The target is the Transposase IS200-like domain-containing protein from Planctomycetia.

Target sequence: MPQSLSQVWIHLVFSTKERRPFLKDEPFREEMFRMLSHHVKESKCVNASVGGHIDHVHLLIGLSRTISIAKLVENIKTETSKWAKTTVGGTSLFSWQSGYGVFSVSHSKRGEVDEYIRNQHQHHDKLSFQDEFRTICIRHDIEIDERYVWD

Starting minibinder: MRWRLMFYVGRVGDNLVLTVILESDDGKHAYELNQFRDEDTGEYVVEVRRYVGDLKETGELTKVEEREASFKSRLAALEYAASVIKEIKAQ

Structure prediction before any mutation:
Amino acid sequence: MPQSLSQVWIHLVFSTKERRPFLKDEPFREEMFRMLSHHVKESKCVNASVGGHIDHVHLLIGLSRTISIAKLVENIKTETSKWAKTTVGGTSLFSWQSGYGVFSVSHSKRGEVDEYIRNQHQHHDKLSFQDEFRTICIRHDIEIDERYVWD
Amino acid sequence: MRWRLMFYVGRVGDNLVLTVILESDDGKHAYELNQFRDEDTGEYVVEVRRYVGDLKETGELTKVEEREASFKSRLAALEYAASVIKEIKAQ
């Protein structure tokens, strides 16, 4: 039997629609993190960590070789949005932005990214999601178009 | 009709965005009021979005109407938004 091996780690980042603070309620936000993790696992991927703040989320994901990044993101956004619209603490108007940022993570850097994700509450006293996202893009040498990247 | 009111304060860039969401208890109606300052004119905008559907049947509500009004002062915008909320809740 042939063996196909993969170990692909990604840092996935996206916001609520228009950065509305739909995640401001801490119990609801914590349950959203559990729902995100659940649907990553339902997509046969590994969720190593999830965090975020009032208007965005970060995930560290071990990507399955059997699913595209686009399909994984579609699955988790669709399912968590459905849940958020009907659950106590949520709103019928909940939605995610259409876009997302996804960045490769070397195996040796997983610990640093995991720690960064776990400390999101501390980082966002004065730092906006947009400033954080711009910084990540600069580190990955990715040029953004401000007119569209926040959609 | 009974309405659940939710209130959010957020930022888009340096602009404060105030959002009020009204949801009918039957899951068929919602309104979204967004208040912010227009960067080009310096005026205070109240955006009103109306949604209809059947959350229980289809899992979604669809935007069917969107209108806005602009004001030279934040107080005038707040008063307008309050009047719109009163109107919605009287339905």
């Amino acid at each position: 039997m042939p063996q196909s091996l993969s170990q692909v780690w990604i840092h996935l980042v996206f916001s609520t629609k228009e950065r509305r603070p739909f995640l401001k309620d801490e119990p609801f936000r914590e349950e959203m993190f559990r729902m995100l993790s659940h649907h990553v696992k339902e997509s046969k991927c590994v969720n190593a960590s999830v965090g975020g703040h009032i208007d965005h989320v970060h995930l560290l994901i071990g990507l399955s070789r059997t699913i595209s990044i686009a399909k994984l993101v579609e699955n988790i956004k669709t399912e968590t949005s459905k849940w958020a619209k009907t659950t106590v603490g949520g709103t019928s108007l909940f939605s995610w932005q259409s876009g997302y940022g996804v960045f490769s993570v070397s195996h040796s850097k997983r610990g640093e990214v995991d720690e960064y994700i776990r400390n999101q509450h501390q980082h966002h006293d004065k730092l906006s999601f947009q400033d954080e996202f711009r910084t990540i893009c600069i580190r990955h040498d990715i040029e953004i178009d401000e007119r569209y990247v926040w959609d | 009709m009974r309405w659940r009111l939710m209130f959010y304060v957020g930022r888009v860039g340096d602009n404060l965005v105030l959002t009020v969401i009204l949801e009918s208890d039957d899951g068929k109606h919602a309104y979204e009021l967004n208040q912010f300052r227009d960067e080009d004119t310096g005026e205070y905008v109240v955006e009103v979005r109306r949604y209809v559907g059947d959350l229980k049947e289809t899992g979604e509500l669809t935007k069917v109407e969107e209108r806005e009004a602009s004001f030279k002062s934040r107080l005038a915008a707040l008063e307008y938004a309050a009047s719109v909320i009163k109107e919605i809740k009287a339905q």

Every structure and every change in binding described here is computed, and none has been measured.

## Candidate 1: R49K

The binder's R49, on the fourth strand, forms a salt bridge with the target's E18 and lies near the like-charged R20. What happens when lysine takes its place?

The mutation is predicted to be tolerated, with little change either way, and the starting sequence remains the working design. K49 only grazes E18, while the binder's E32 no longer sits close to that same acid. Losing an attraction may be offset by easing repulsions.

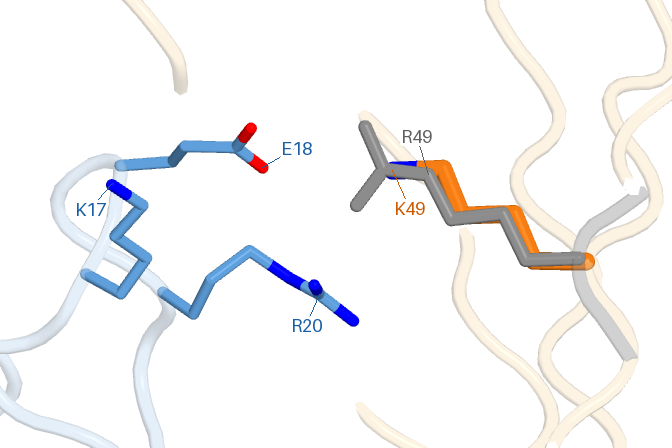
R49K beside target K17, E18 and R20, with the old side chain gray, the new one orange and target residues blue. Only one of the repeated predictions is pictured each time, with dashes for its possible hydrogen bonds; the text counts only contacts that most of the models share.

## Candidate 2: L55V

In a binder loop, L55 rests against the target's S92. How does the shorter, branched valine fare?

The modelled interaction gets stronger, and L55V enters the working design. V55 touches both K85 and S92 of the target. The binder's G59 gains a backbone hydrogen bond to K85 and its L61 meets L93, although its I21 leaves the target's F22. A smaller side chain probably lets this loop settle closer.

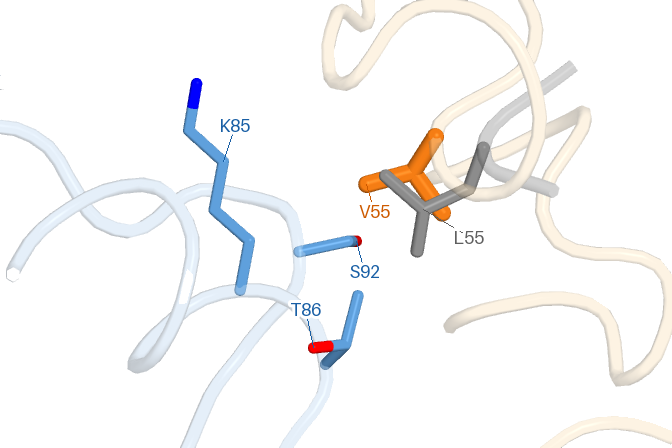
L55V with target K85, T86 and S92.

## Candidate 3: R49Q

The binder's R49 still pairs with the target's E18, close to R20. What does an uncharged glutamine do here?

It weakens the modelled interaction and is not kept. The binder can no longer be placed reliably on the target. Since lysine is tolerated with hardly any contact, positive charge in this neighborhood may matter more than the particular salt bridge.

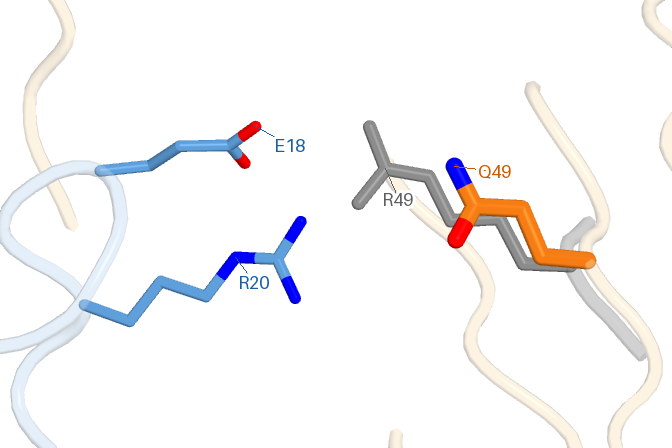
R49Q with target E18 and R20.

## Candidate 4: L61I

The binder's loop residue L61 lies against the target's L93. Does switching to its isomer, isoleucine, make a difference?

Yes, the mutation is predicted to be severely damaging, and leucine stays. No dependable binding arrangement emerges. Isoleucine is just as hydrophobic but branches nearer the backbone, which could disturb the shape of the loop.

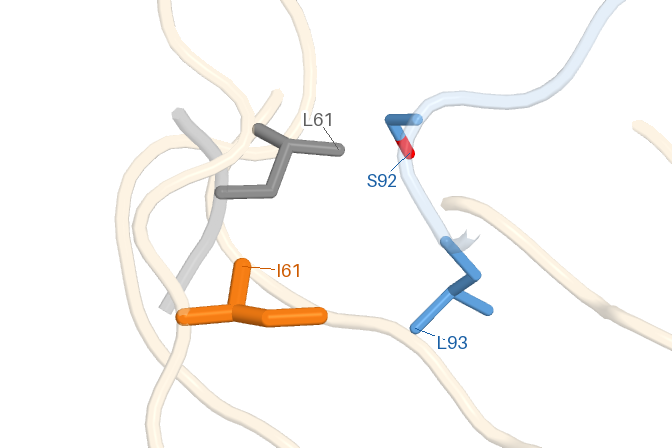
L61I with target S92 and L93.

## Candidate 5: G59M

G59, in the same binder loop, hydrogen-bonds through its backbone to the target's K85. What follows from giving it a methionine side chain?

The modelled interaction gets much weaker, so glycine is retained. Where the variant would sit is uncertain. Methionine may crowd the target, or the loop may need backbone angles that only glycine adopts easily.

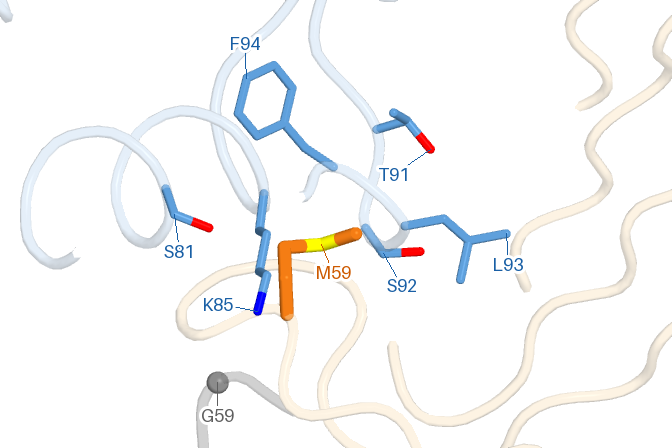
G59M laid onto the earlier design's pose, with target S81, K85, T91, S92, L93 and F94.

## Candidate 6: E23D

On the binder's second strand, E23 touches and hydrogen-bonds to the target's T91 and S92, including the S92 backbone. What is the effect of shortening this acid by one carbon?

The change is predicted to be highly advantageous, and E23D joins L55V in the working design. D23 keeps the hydrogen bonds and still nestles against T91. Elsewhere, the binder's Y8 gains a hydrogen bond to the target's R20, its R49 parts from E18 and R20, and its L61 leaves L93. Aspartate probably holds the same partners with less flexibility and lets the binder seat itself better.

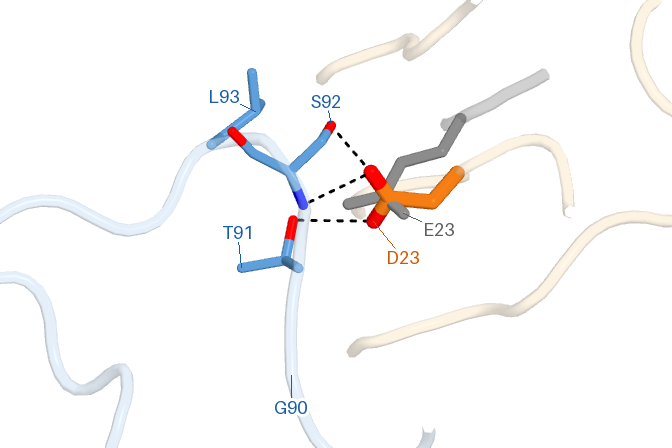
E23D with target G90, T91, S92 and L93.

## Candidate 7: D23Y

The binder's D23 now hydrogen-bonds to the target's T91 and S92. Tyrosine can also form hydrogen bonds, so how does it compare?

With tyrosine the modelled interaction is far weaker, and D23 stays. The prediction settles on no clear placement. A bulky ring with a distant hydroxyl is unlikely to replace a compact carboxylate that accepts hydrogen bonds from side chains and backbone alike.

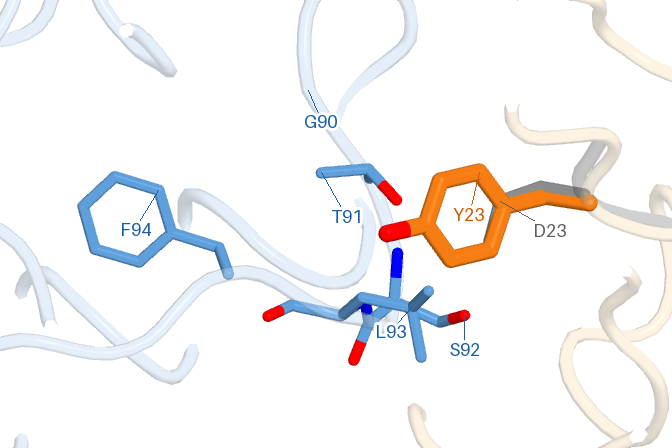
D23Y laid onto the earlier design's pose, with target G90, T91, S92, L93 and F94.

## Candidate 8: Y51A

Y51, on the binder's fourth strand, leans on the target's L93. What comes of trimming it to alanine?

The mutation is predicted to be damaging and is set aside. A51 makes no lasting contact with the target. The ring presumably helps bury the hydrophobic L93, which a methyl group is too short to reach.

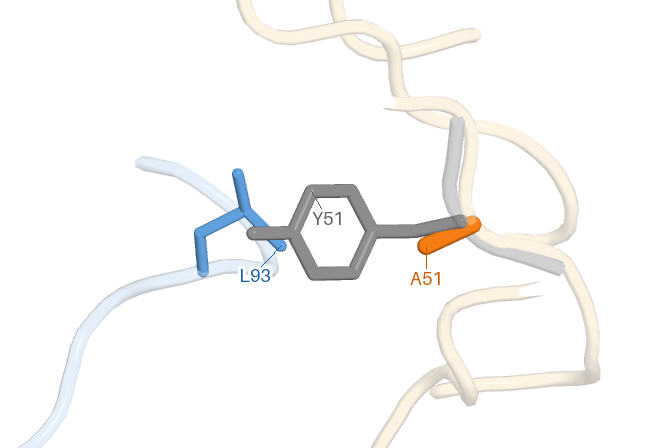
Y51A with target L93.

## Candidate 9: E32I

On the binder's third strand, E32 forms a salt bridge with the target's R20. How does a hydrophobic isoleucine do in its place?

The modelled interaction weakens sharply, and the working design keeps E32. The variant has no trustworthy docked position. The likely cost is leaving the positive charge of R20 without its acidic partner.

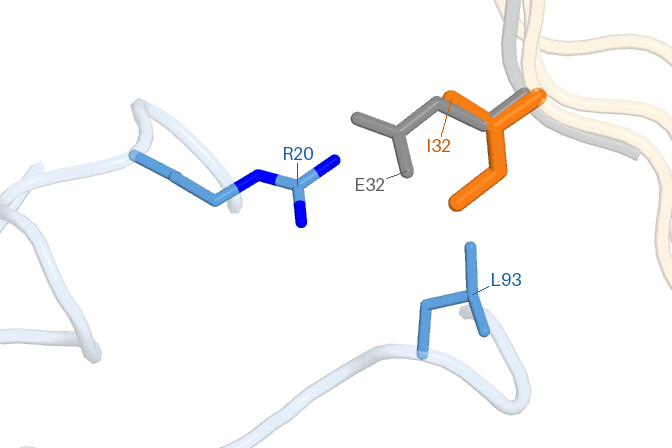
E32I laid onto the earlier design's pose, with target R20 and L93.

## Candidate 10: L61T

In the present working design, the binder's L61 touches the target's S92. What happens with threonine, which is smaller and polar?

This is predicted to be very damaging, so L61 remains. The arrangement of the complex becomes uncertain. Threonine and isoleucine differ in polarity but both branch next to the backbone, suggesting that leucine's shape is what suits this loop.

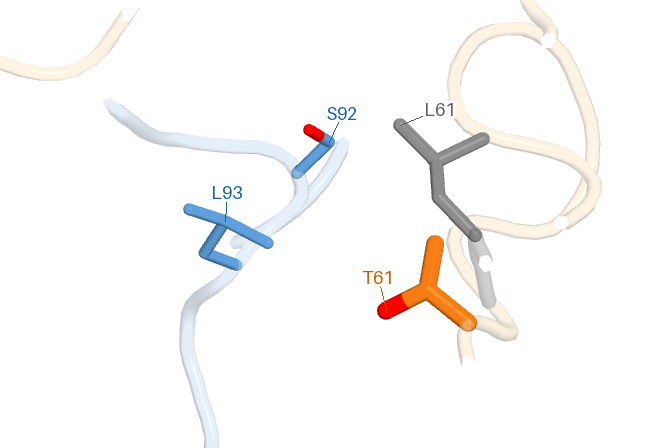
L61T with target S92 and L93.

## Candidate 11: V55F

The binder's V55 sits against the target's K85 and S92. What does the larger surface of phenylalanine bring?

It brings a much weaker modelled interaction, with no reliable placement, and valine is kept. Valine also outperforms leucine here, so the site seems to have room for only a compact side chain.

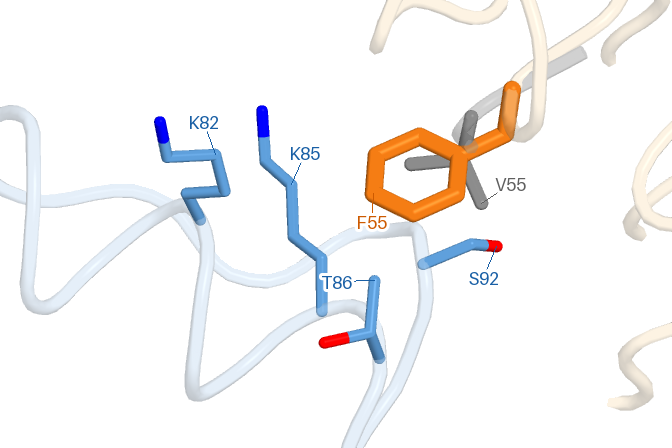
V55F with target K82, K85, T86 and S92.

## Candidate 12: R37E

R37, on the binder's third strand, has no persistent contact with the target. Does reversing its charge matter?

The modelled interaction is essentially unchanged, and the mutation is not carried forward. E37 also stays clear of the target, probably too far away for its charge to count.

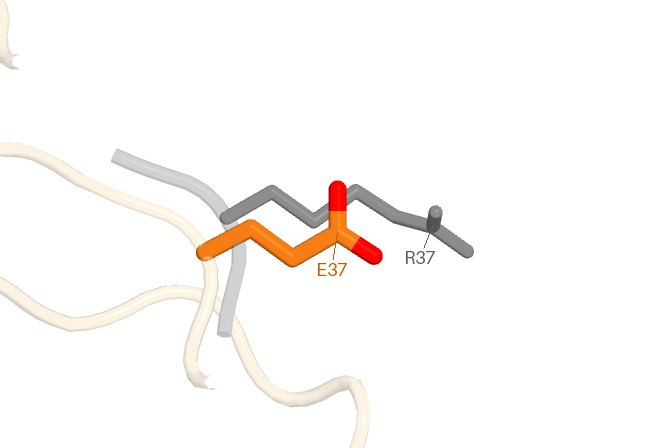
R37E, with no target residue close enough to be drawn.

## Candidate 13: I21W

I21, on the binder's second strand, contacts the target's L93. How does tryptophan fare against this hydrophobic partner?

Tryptophan is predicted to be strongly damaging, and I21 stays. No convincing complex forms in the model. The large ring may overfill the space beside L93 and push neighboring contacts apart.

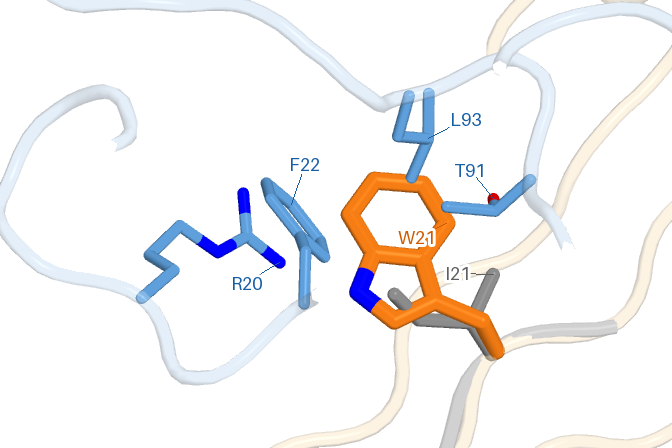
I21W laid onto the earlier design's pose, with target R20, F22, T91 and L93.

## Candidate 14: V9F

On the binder's first strand, V9 only brushes the target's P21. What changes with phenylalanine?

Very little changes: the mutation is predicted to be tolerated, and the working design keeps valine. F9 is just as marginal a contact for P21. Side chains alternate faces along a strand, so with Y8 facing the target, this one probably points away.

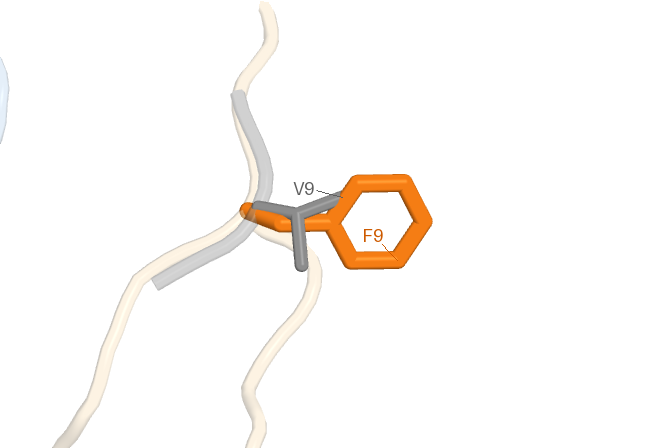
V9F, with no target residue close enough to be drawn.

## Candidate 15: G10M

The binder's G10, also on the first strand, makes no consistent contact with the target. What does methionine do here?

The modelled interaction gets stronger, and G10M is adopted. M10 lies against the target's R19 and R20. Its flexible, nonpolar side chain probably covers the hydrocarbon portions of these arginines, adding contact where glycine offers none.

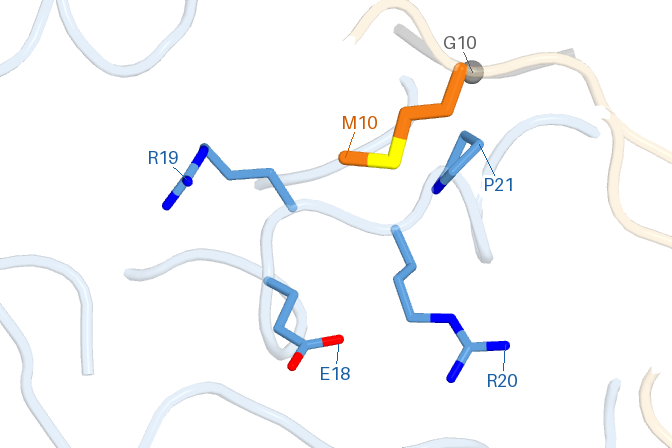
G10M with target E18, R19, R20 and P21.

## The resulting design

The best design carries L55V, E23D and G10M. It is predicted to bind far more strongly than the starting sequence, with a confidently modelled interface.

Final sequence: MRWRLMFYVMRVGDNLVLTVILDSDDGKHAYELNQFRDEDTGEYVVEVRRYVGDVKETGELTKVEEREASFKSRLAALEYAASVIKEIKAQ

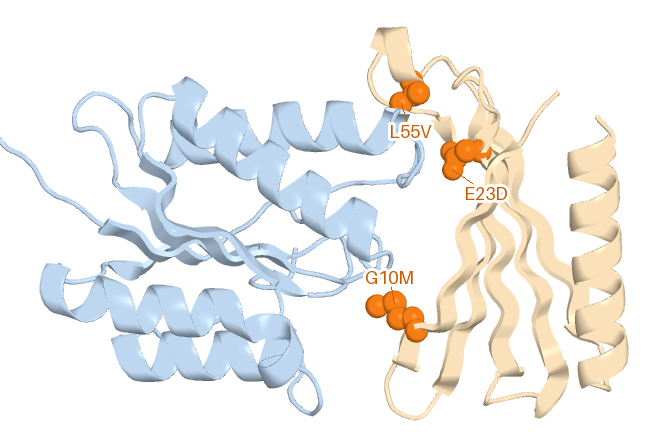
The whole final complex, with the target pale blue, the binder pale orange and the side chains that differ from the start as orange spheres.

## What this target wants from a binder

The predictions favor a binder that engages the target's R19 to P21 loop and its stretch from K85 to L93. A short acid at binder position 23 does best at hydrogen-bonding to the target's T91 and S92. Beside it, the binder's I21, A30, E32 and Y51 surround the target's L93, with isoleucine preferred over tryptophan at 21 and tyrosine over alanine at 51.

Around the target's R20, the models favor an acid at binder position 32 and methionine at 10, with Y8 supplying a hydrogen bond. The binder loop facing the target's K85 and S92 does best with compact valine at 55, glycine at 59 and leucine at 61. The binder's R4 hydrogen-bonds to the backbone of the target's T87, V88 and G90, and its M6 touches G90 and T91, though neither is tested by mutation.

The predictions argue against bulky side chains at binder positions 21, 23, 55 and 59, branching next to the backbone at 61, and removing the charge at 32. Positive charge at 49 is also preferred, though that comparison comes before E23D and the loss of its salt bridge. The mutations tried at 9 and 37, which have little or no contact with the target, offer no predicted gain.